Engineer: The target is acyl-CoA-binding protein, with this sequence: MELKEAFEKAASDSKTLPAKPDNETLLKLYSLYKQGSIGDINIDPPANAFDFVAKAKFSAWEALKGKSTEEAMTEYIALVNELKG

The starting design is a 71-residue minibinder: IDEAFVNRAAAHYYEDVKKRPGASNDWVRSFVAVNFRKSVARDEDLKGAMTDAELTEYGRLAAERIIKARQ

The two are predicted to dock like this:
């Protein structure tokens, strides 16, 4: 299975996990998905100071800056597989 | 309860609480509880990720850390 196909399958599987991941794991899934699908963060910081979750997601993706899309896809797949059990 | 997530929330809301040095502990608890729930409810990835009890506990813990930090 090609890396991109495995990544897309993992993204689909992440929607049907047997147990709900904790919040830090959800942020990690989000960040690895964005890094794998888009690459380095390409948005400005959230302007709305009261939107905690938006800022948390921005920070999580920003922390992956410089990670290749291939590395991010590989890590995303591994994380989803770990969560699947 | 995810400790790192509580710390993220506390750090975020502490910025607003610092602007209101006279705010009561009860005000801080209400402020954090309301805004934490709003932020989660607006997010497509995290809305529904937590039970009502978890939402309450995260808000409570974040507020208590802010209250402790400003003493």

How does it sit on the target?

Analyst: Every structure and binding effect here is inferred by computation, not observed. On the binder's first helix, Phe5 and Arg8 lie against target Glu24, Leu27 and Phe52. Binder Ala9, His12, Tyr13, Phe36 and Ser39 also surround that Phe52. In the loop after the second helix, binder Asp43 and Asp45 form salt bridges with target Lys57.

Engineer: What happens with A4H, F5H and R8K in the first helix, plus R42F in the second?

Analyst: That variant is expected to be a far weaker binder. Binder Ala4, Phe5 and Arg8 all meet target Glu24, the arginine through a salt bridge, while Arg42 only grazes the target. The variant has no reliable placement, so its contacts are unknown, but polar histidine may cover target Leu27 and Phe52 less well than Phe5.

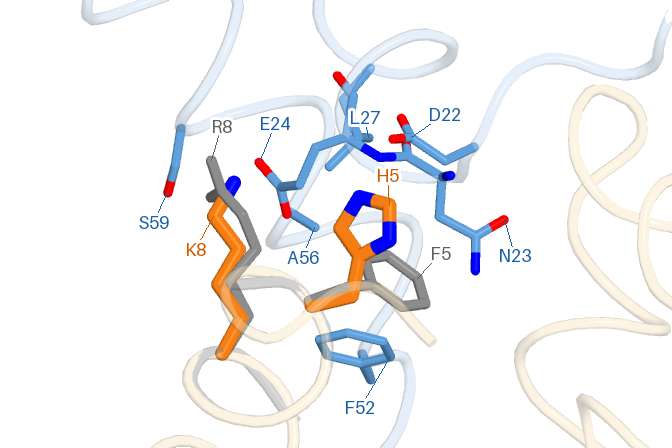
R8K and F5H are overlaid on the starting pose, with old side chains gray, new ones orange and target residues, including Glu24, Leu27 and Phe52, blue. These views use one predicted model apiece and draw its polar contacts as dashes; the discussion ignores those that don't recur across predictions.

Engineer: And F5Y, A9G, S39A and G48N?

Analyst: They are predicted to impair binding severely, leaving no dependable pose. Alanine cannot make binder Ser39's side-chain hydrogen bonds around target Asp51, Phe52 and Val53. Glycine removes binder Ala9's methyl group from beside Phe52 and may loosen the helix. Either could contribute.

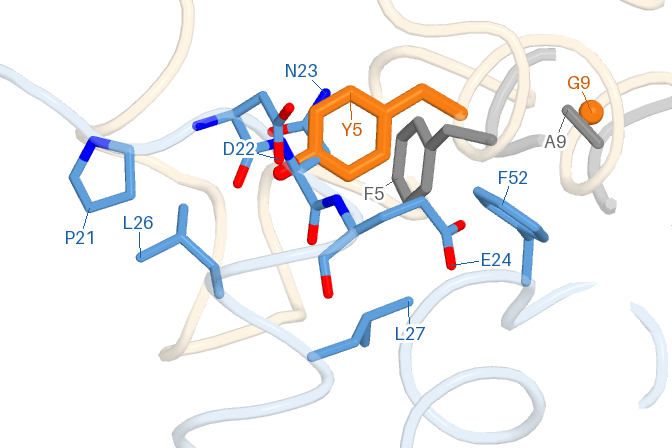
F5Y and A9G are overlaid on the starting pose near target Asn23, Leu27 and Phe52.

Engineer: How about H12F, V40M and Y58T, one in each helix?

Analyst: They are predicted to be tolerated, with no clear gain, so the parent sequence stays. Binder Phe12 gives up histidine's hydrogen bond to the backbone of target Ala49 but reaches Asp51 and Lys55. Binder Met40 meets target Val53 more fully, while Thr58 loses tyrosine's hydrogen bond to target Asn23. Gains and losses may cancel.

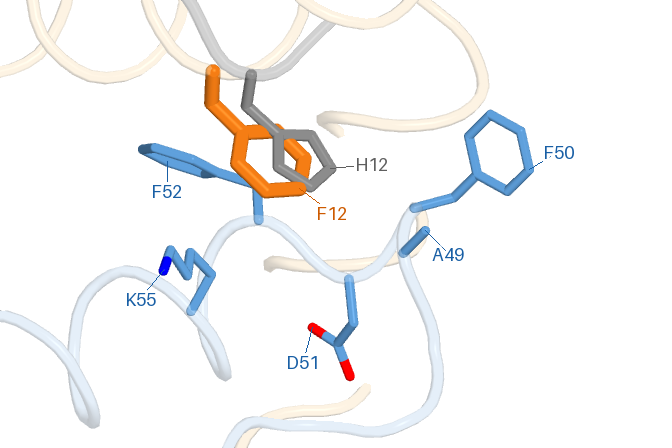
H12F is shown with target Ala49, Phe50, Phe52 and Lys55.

Engineer: What do F5H, R8L and N35E do?

Analyst: They are expected to hurt badly, and the binding position becomes uncertain. Leucine cannot reproduce binder Arg8's salt bridge to target Glu24, and position 5 again loses its hydrophobic ring. Binder Asn35, in the second helix, has no steady contact to lose.

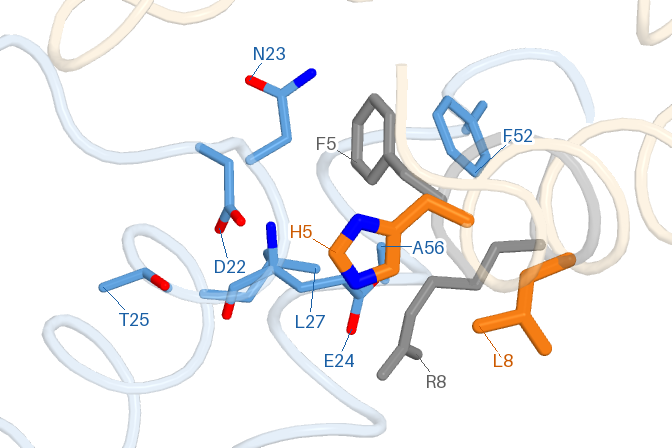
R8L and F5H are overlaid on the starting pose beside target Glu24, Leu27 and Phe52.

Engineer: What about A4K, R8V, A9F and G48D?

Analyst: The set is predicted to be very damaging, with no trustworthy pose. Valine lacks the reach and charge that binder Arg8 offers target Glu24, and a ring replacing binder Ala9 might crowd target Phe52.

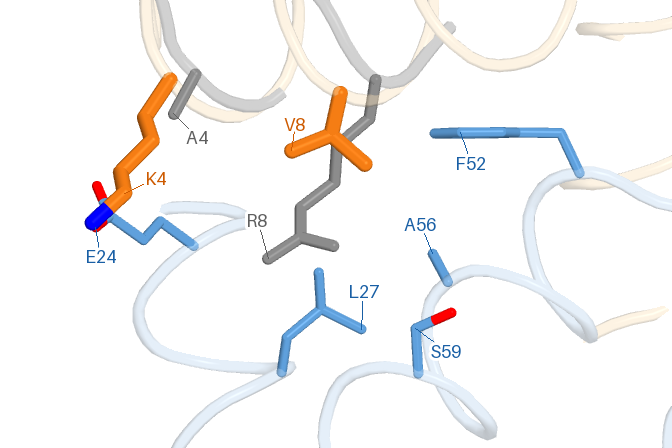
R8V and A4K appear with target Glu24, Leu27 and Phe52.

Engineer: And D16L, in the first helix?

Analyst: It is predicted to improve binding, and it joins the parent sequence. Binder Asp16 has no steady contact, whereas leucine rests against Ala49 and Phe50 in a target loop. Those nonpolar side chains probably suit a hydrocarbon better than a carboxylate, which is costly to take out of water. Binder Tyr13 also gains a hydrogen bond to the backbone of target Phe50, and binder Asn35 now touches that residue.

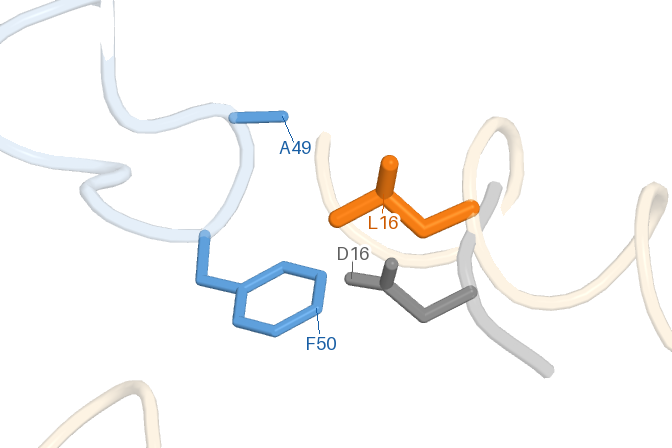
D16L is shown beside target Ala49 and Phe50.

Engineer: What comes of A9I with the loop changes L46F and A49V?

Analyst: The modelled interface improves, and all three carry forward. Binder Phe46 keeps leucine's contacts with target Leu26 and Val53 and extends to Asn23 and Leu27. Binder position 49 trades a backbone hydrogen bond to target Lys20 for contact with Leu26, while Ile9 stays against target Phe52. Fuller coverage of this hydrophobic patch is a plausible reason, though no change is isolated.

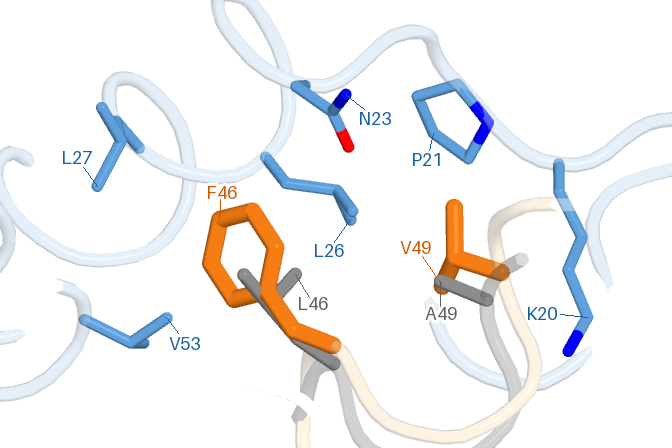
L46F and A49V appear with target Lys20, Asn23, Leu26, Leu27 and Val53.

Engineer: From that parent sequence, how do R20L, S39L and F46N fare?

Analyst: They are expected to make a much weaker binder, which cannot be placed reliably. Asparagine removes binder Phe46's broad nonpolar surface, and leucine may be too bulky where Ser39 meets target Asp51, Phe52 and Val53. Binder Arg20, in a loop, only brushes target Phe50.

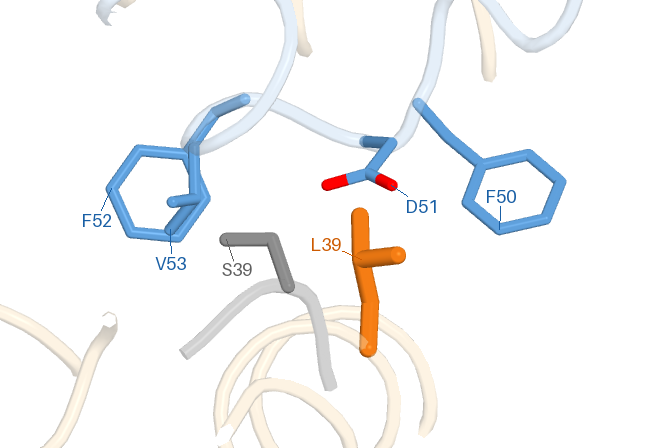
S39L is shown with target Asp51, Phe52 and Val53.

Engineer: And I9Q, D43L and Y58V?

Analyst: They are predicted to impair binding greatly. The new contacts are uncertain, but leucine cannot keep binder Asp43's salt bridge to target Lys57, and glutamine puts a polar group where binder Ile9 meets target Phe52.

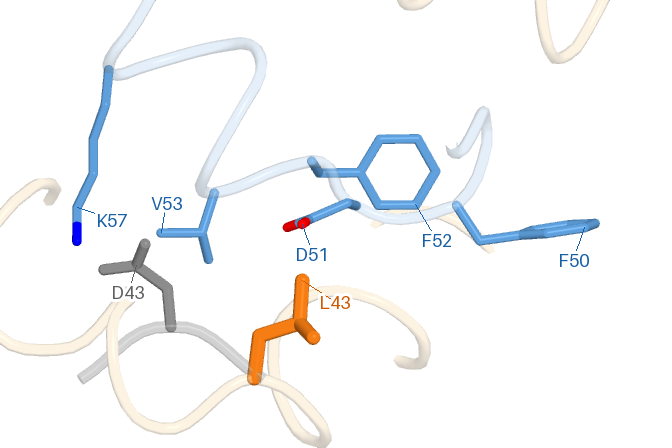
D43L appears near target Val53 and Lys57.

Engineer: What about S39V, D43M and D45W?

Analyst: These are expected to hurt severely, and no clear pose emerges. The binder loses both aspartates that pair with target Lys57, and neither replacement offers a charge. Branched valine may also fit poorly in binder Ser39's place.

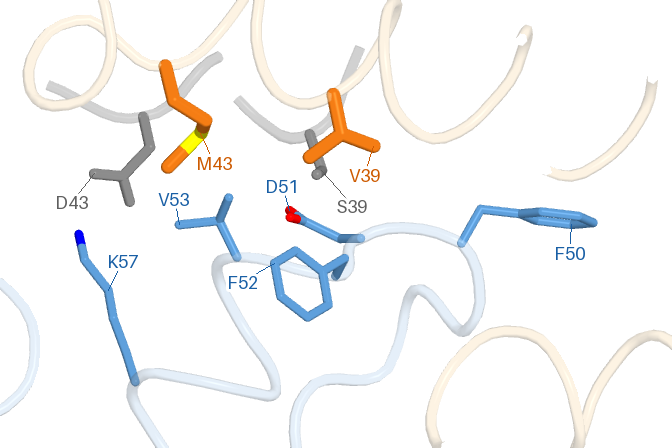
S39V and D43M are shown with target Asp51, Phe52, Val53 and Lys57.

Engineer: How do F5L, R20A and D43G compare?

Analyst: They are predicted to be highly damaging, with the placement unresolved. Leucine stays hydrophobic but may not span target Asn23, Leu27 and Phe52 as binder Phe5 does. Glycine also removes binder Asp43's salt bridge, so the ring's share is unknown.

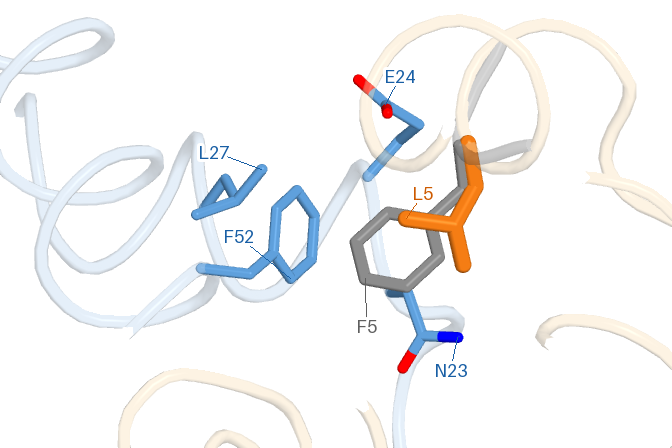
F5L is overlaid on the parent pose near target Asn23, Leu27 and Phe52.

Engineer: And D2N, R8V and S39V?

Analyst: The variant is expected to be a far weaker binder, without a dependable pose. Neutralizing binder Asp2 should ease repulsion from target Asp22 and Glu24. Any such benefit seems outweighed by losing binder Arg8's salt bridge, altering Ser39, or both.

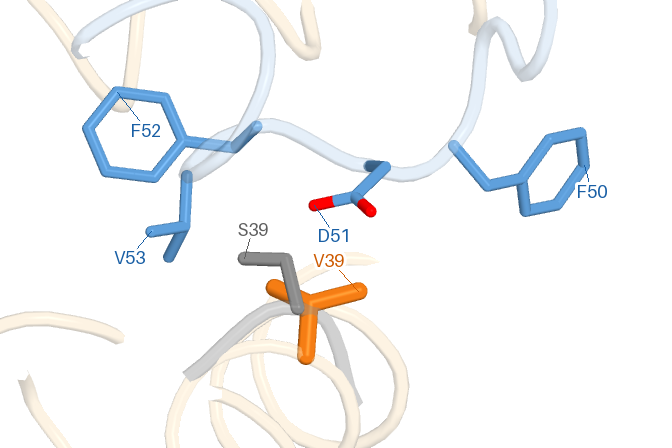
S39V appears beside target Asp51, Phe52 and Val53.

Engineer: What happens with H12F, V34T and V49L?

Analyst: The modelled interface deteriorates. Binder Phe12 adds contact with target Phe50 and Asp51 but loses the hydrogen bond to target Ala49. Nearby, binder Tyr13 stops resting against Phe50, and Leu16 leaves target Ala49. These losses may outweigh binder Leu49's added contacts with target Lys20. Binder position 34 stays off the interface.

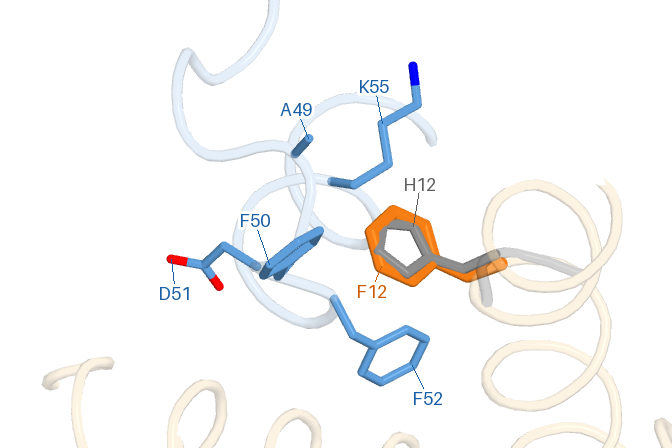
H12F is shown among target Ala49, Phe50, Asp51, Phe52 and Lys55.

Engineer: How about R20E, F46K and Y58R?

Analyst: They are predicted to impair binding sharply, leaving no reliable arrangement. Binder Arg20 and Tyr58 make only glancing contact, whereas Phe46 covers target Leu26, Leu27 and Val53. A charged lysine probably suits that nonpolar patch poorly, although the other changes may matter too.

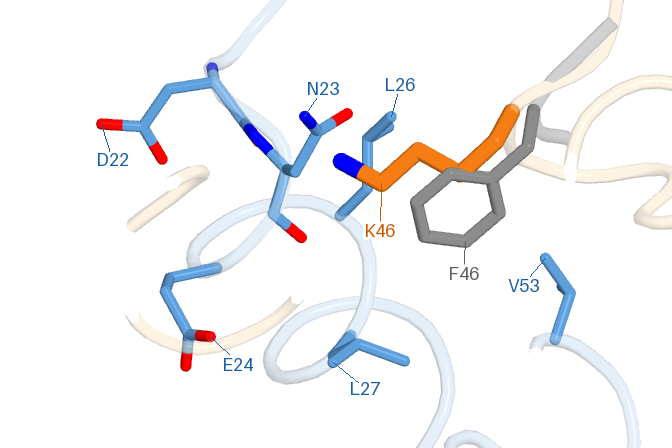
F46K is overlaid on the parent pose by target Leu26, Leu27 and Val53.

Engineer: And L16F, S39N, D45Q and G48Y?

Analyst: The modelled interface deteriorates greatly. Binder Phe16 keeps target Phe50 but loses Ala49. Binder Asn39 hydrogen-bonds to the backbone of target Phe52 but loses Val53. Binder Gln45 replaces the salt bridge to target Lys57 with a hydrogen bond, and Tyr48 finds no steady partner. Several modest losses may be adding up.

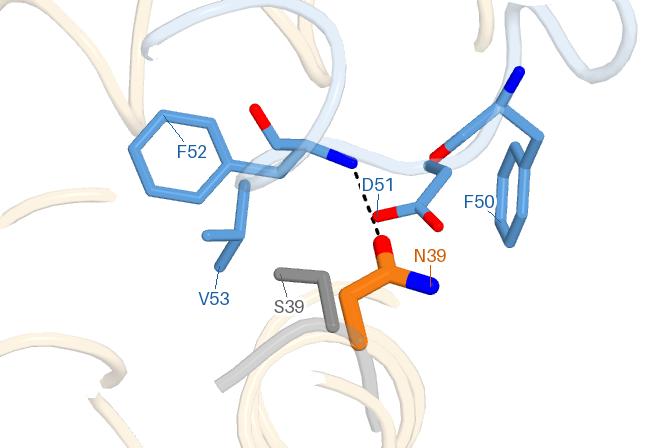
S39N appears with target Asp51, Phe52 and Val53.

Engineer: What does H12Y do?

Analyst: It is predicted to be very damaging. Binder Tyr12 keeps histidine's contacts, including a hydrogen bond to target Ala49, and adds Phe50 and Asp51, but binder Leu16 loses its contact with that alanine. A larger ring may interfere with Leu16, which would fit H12F being tolerated only in the variant lacking that leucine. Still, the contacts do not explain so large a drop.

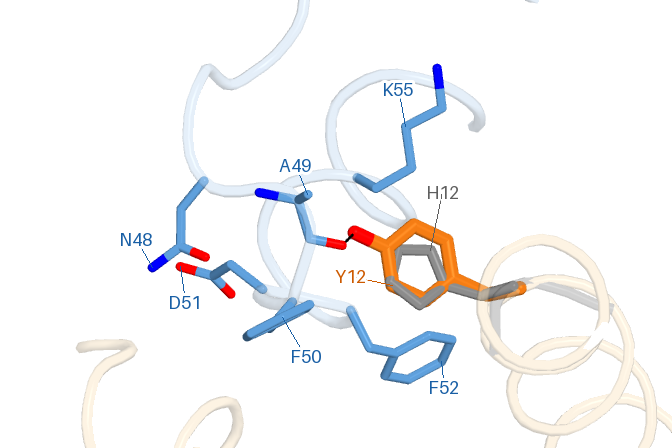
H12Y is shown with target Ala49, Phe50, Asp51, Phe52 and Lys55.

Engineer: What about D2K, F5Y, I9M and S39D?

Analyst: Together they are expected to hurt badly. Binder Lys2 removes a like-charge pairing and touches target Asp22, while Tyr5 and Met9 preserve their predecessors' contacts. However, binder Asp39 brings a negative charge beside target Asp51 and loses Val53. That repulsion may contribute, along with binder Tyr13 leaving target Phe50 and Leu16 leaving target Ala49.

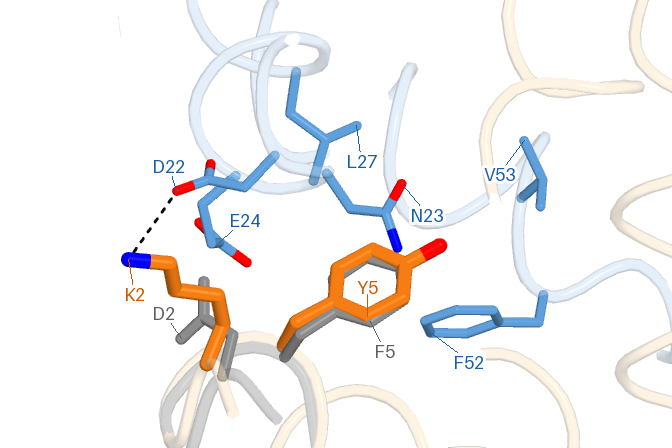
F5Y and D2K appear near target Asp22, Glu24, Leu27 and Phe52.

Engineer: And R8V, S39A, D45Q and V49D?

Analyst: A much weaker binder is expected, with no credible pose. The changes remove the binder charges that pair with target Glu24 and Lys57, drop Ser39's hydroxyl, and put a carboxylate where binder Val49 meets target Leu26. Their effects cannot be separated.

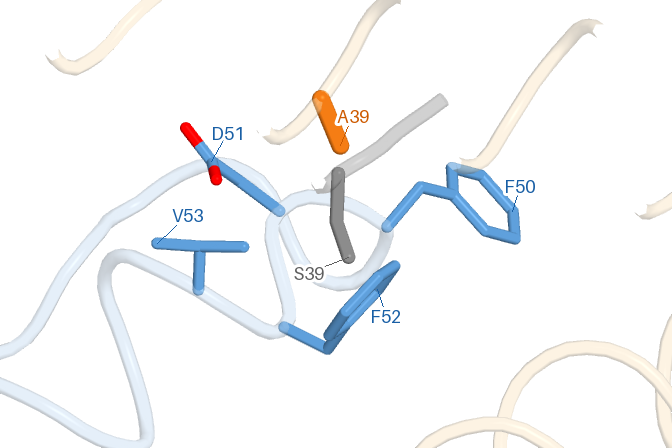
S39A is shown beside target Asp51, Phe52 and Val53.

Engineer: How do I1M, Y14L, K38R and D52E fare?

Analyst: They are predicted to improve binding and are carried forward. One sits at the binder's N-terminus and one in each helix, yet none steadily touches the target before or after. Elsewhere, binder Glu54 gains a salt bridge to target Lys20, binder Asp2 hydrogen-bonds to the backbone of target Glu24, and binder Phe5 regains contact with that glutamate. The effect is presumably indirect, perhaps a shift in how the helices sit.

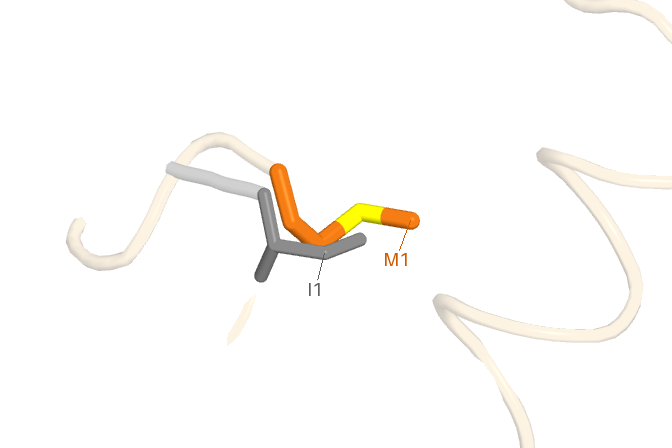
I1M is shown with no target residue close enough to draw.

Engineer: Which design is best overall?

Analyst: That variant, which is expected to be a far stronger binder than the start. It carries I1M, A9I, Y14L, D16L, K38R, L46F, A49V and D52E: MDEAFVNRIAAHYLELVKKRPGASNDWVRSFVAVNFRRSVARDEDFKGVMTEAELTEYGRLAAERIIKARQ

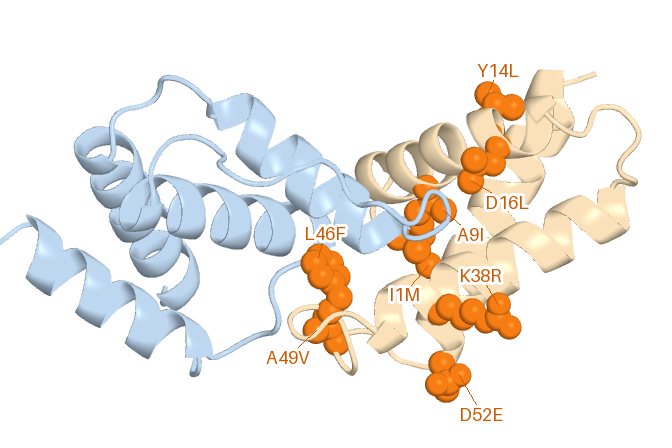
The whole final complex shows the target in pale blue and the binder in pale orange, with side chains that differ from the start as orange spheres.

Engineer: So what does this target want from a binder?

Analyst: The predictions favor hydrophobic coverage flanked by complementary charges. Binder Phe5, Ile9, Tyr13 and Phe36 surround target Phe52. Binder Leu16, the only gain traced to a single change, covers target Ala49 and Phe50, while binder Phe46 and Val49 cover the patch around target Leu26. Among the charges, binder Arg8 pairs with target Glu24, Arg42 with target Asp51, Asp43 and Asp45 with target Lys57, and Glu54 with target Lys20.

They also favor keeping the binder's histidine at 12 and small, polar serine at 39. They argue against larger rings at 12 alongside Leu16, polar replacements at 5 or 46, and removing the charges at 8, 43 or 45. Apart from D16L and H12Y, the evidence comes from combined changes, so each position's preference remains an inference.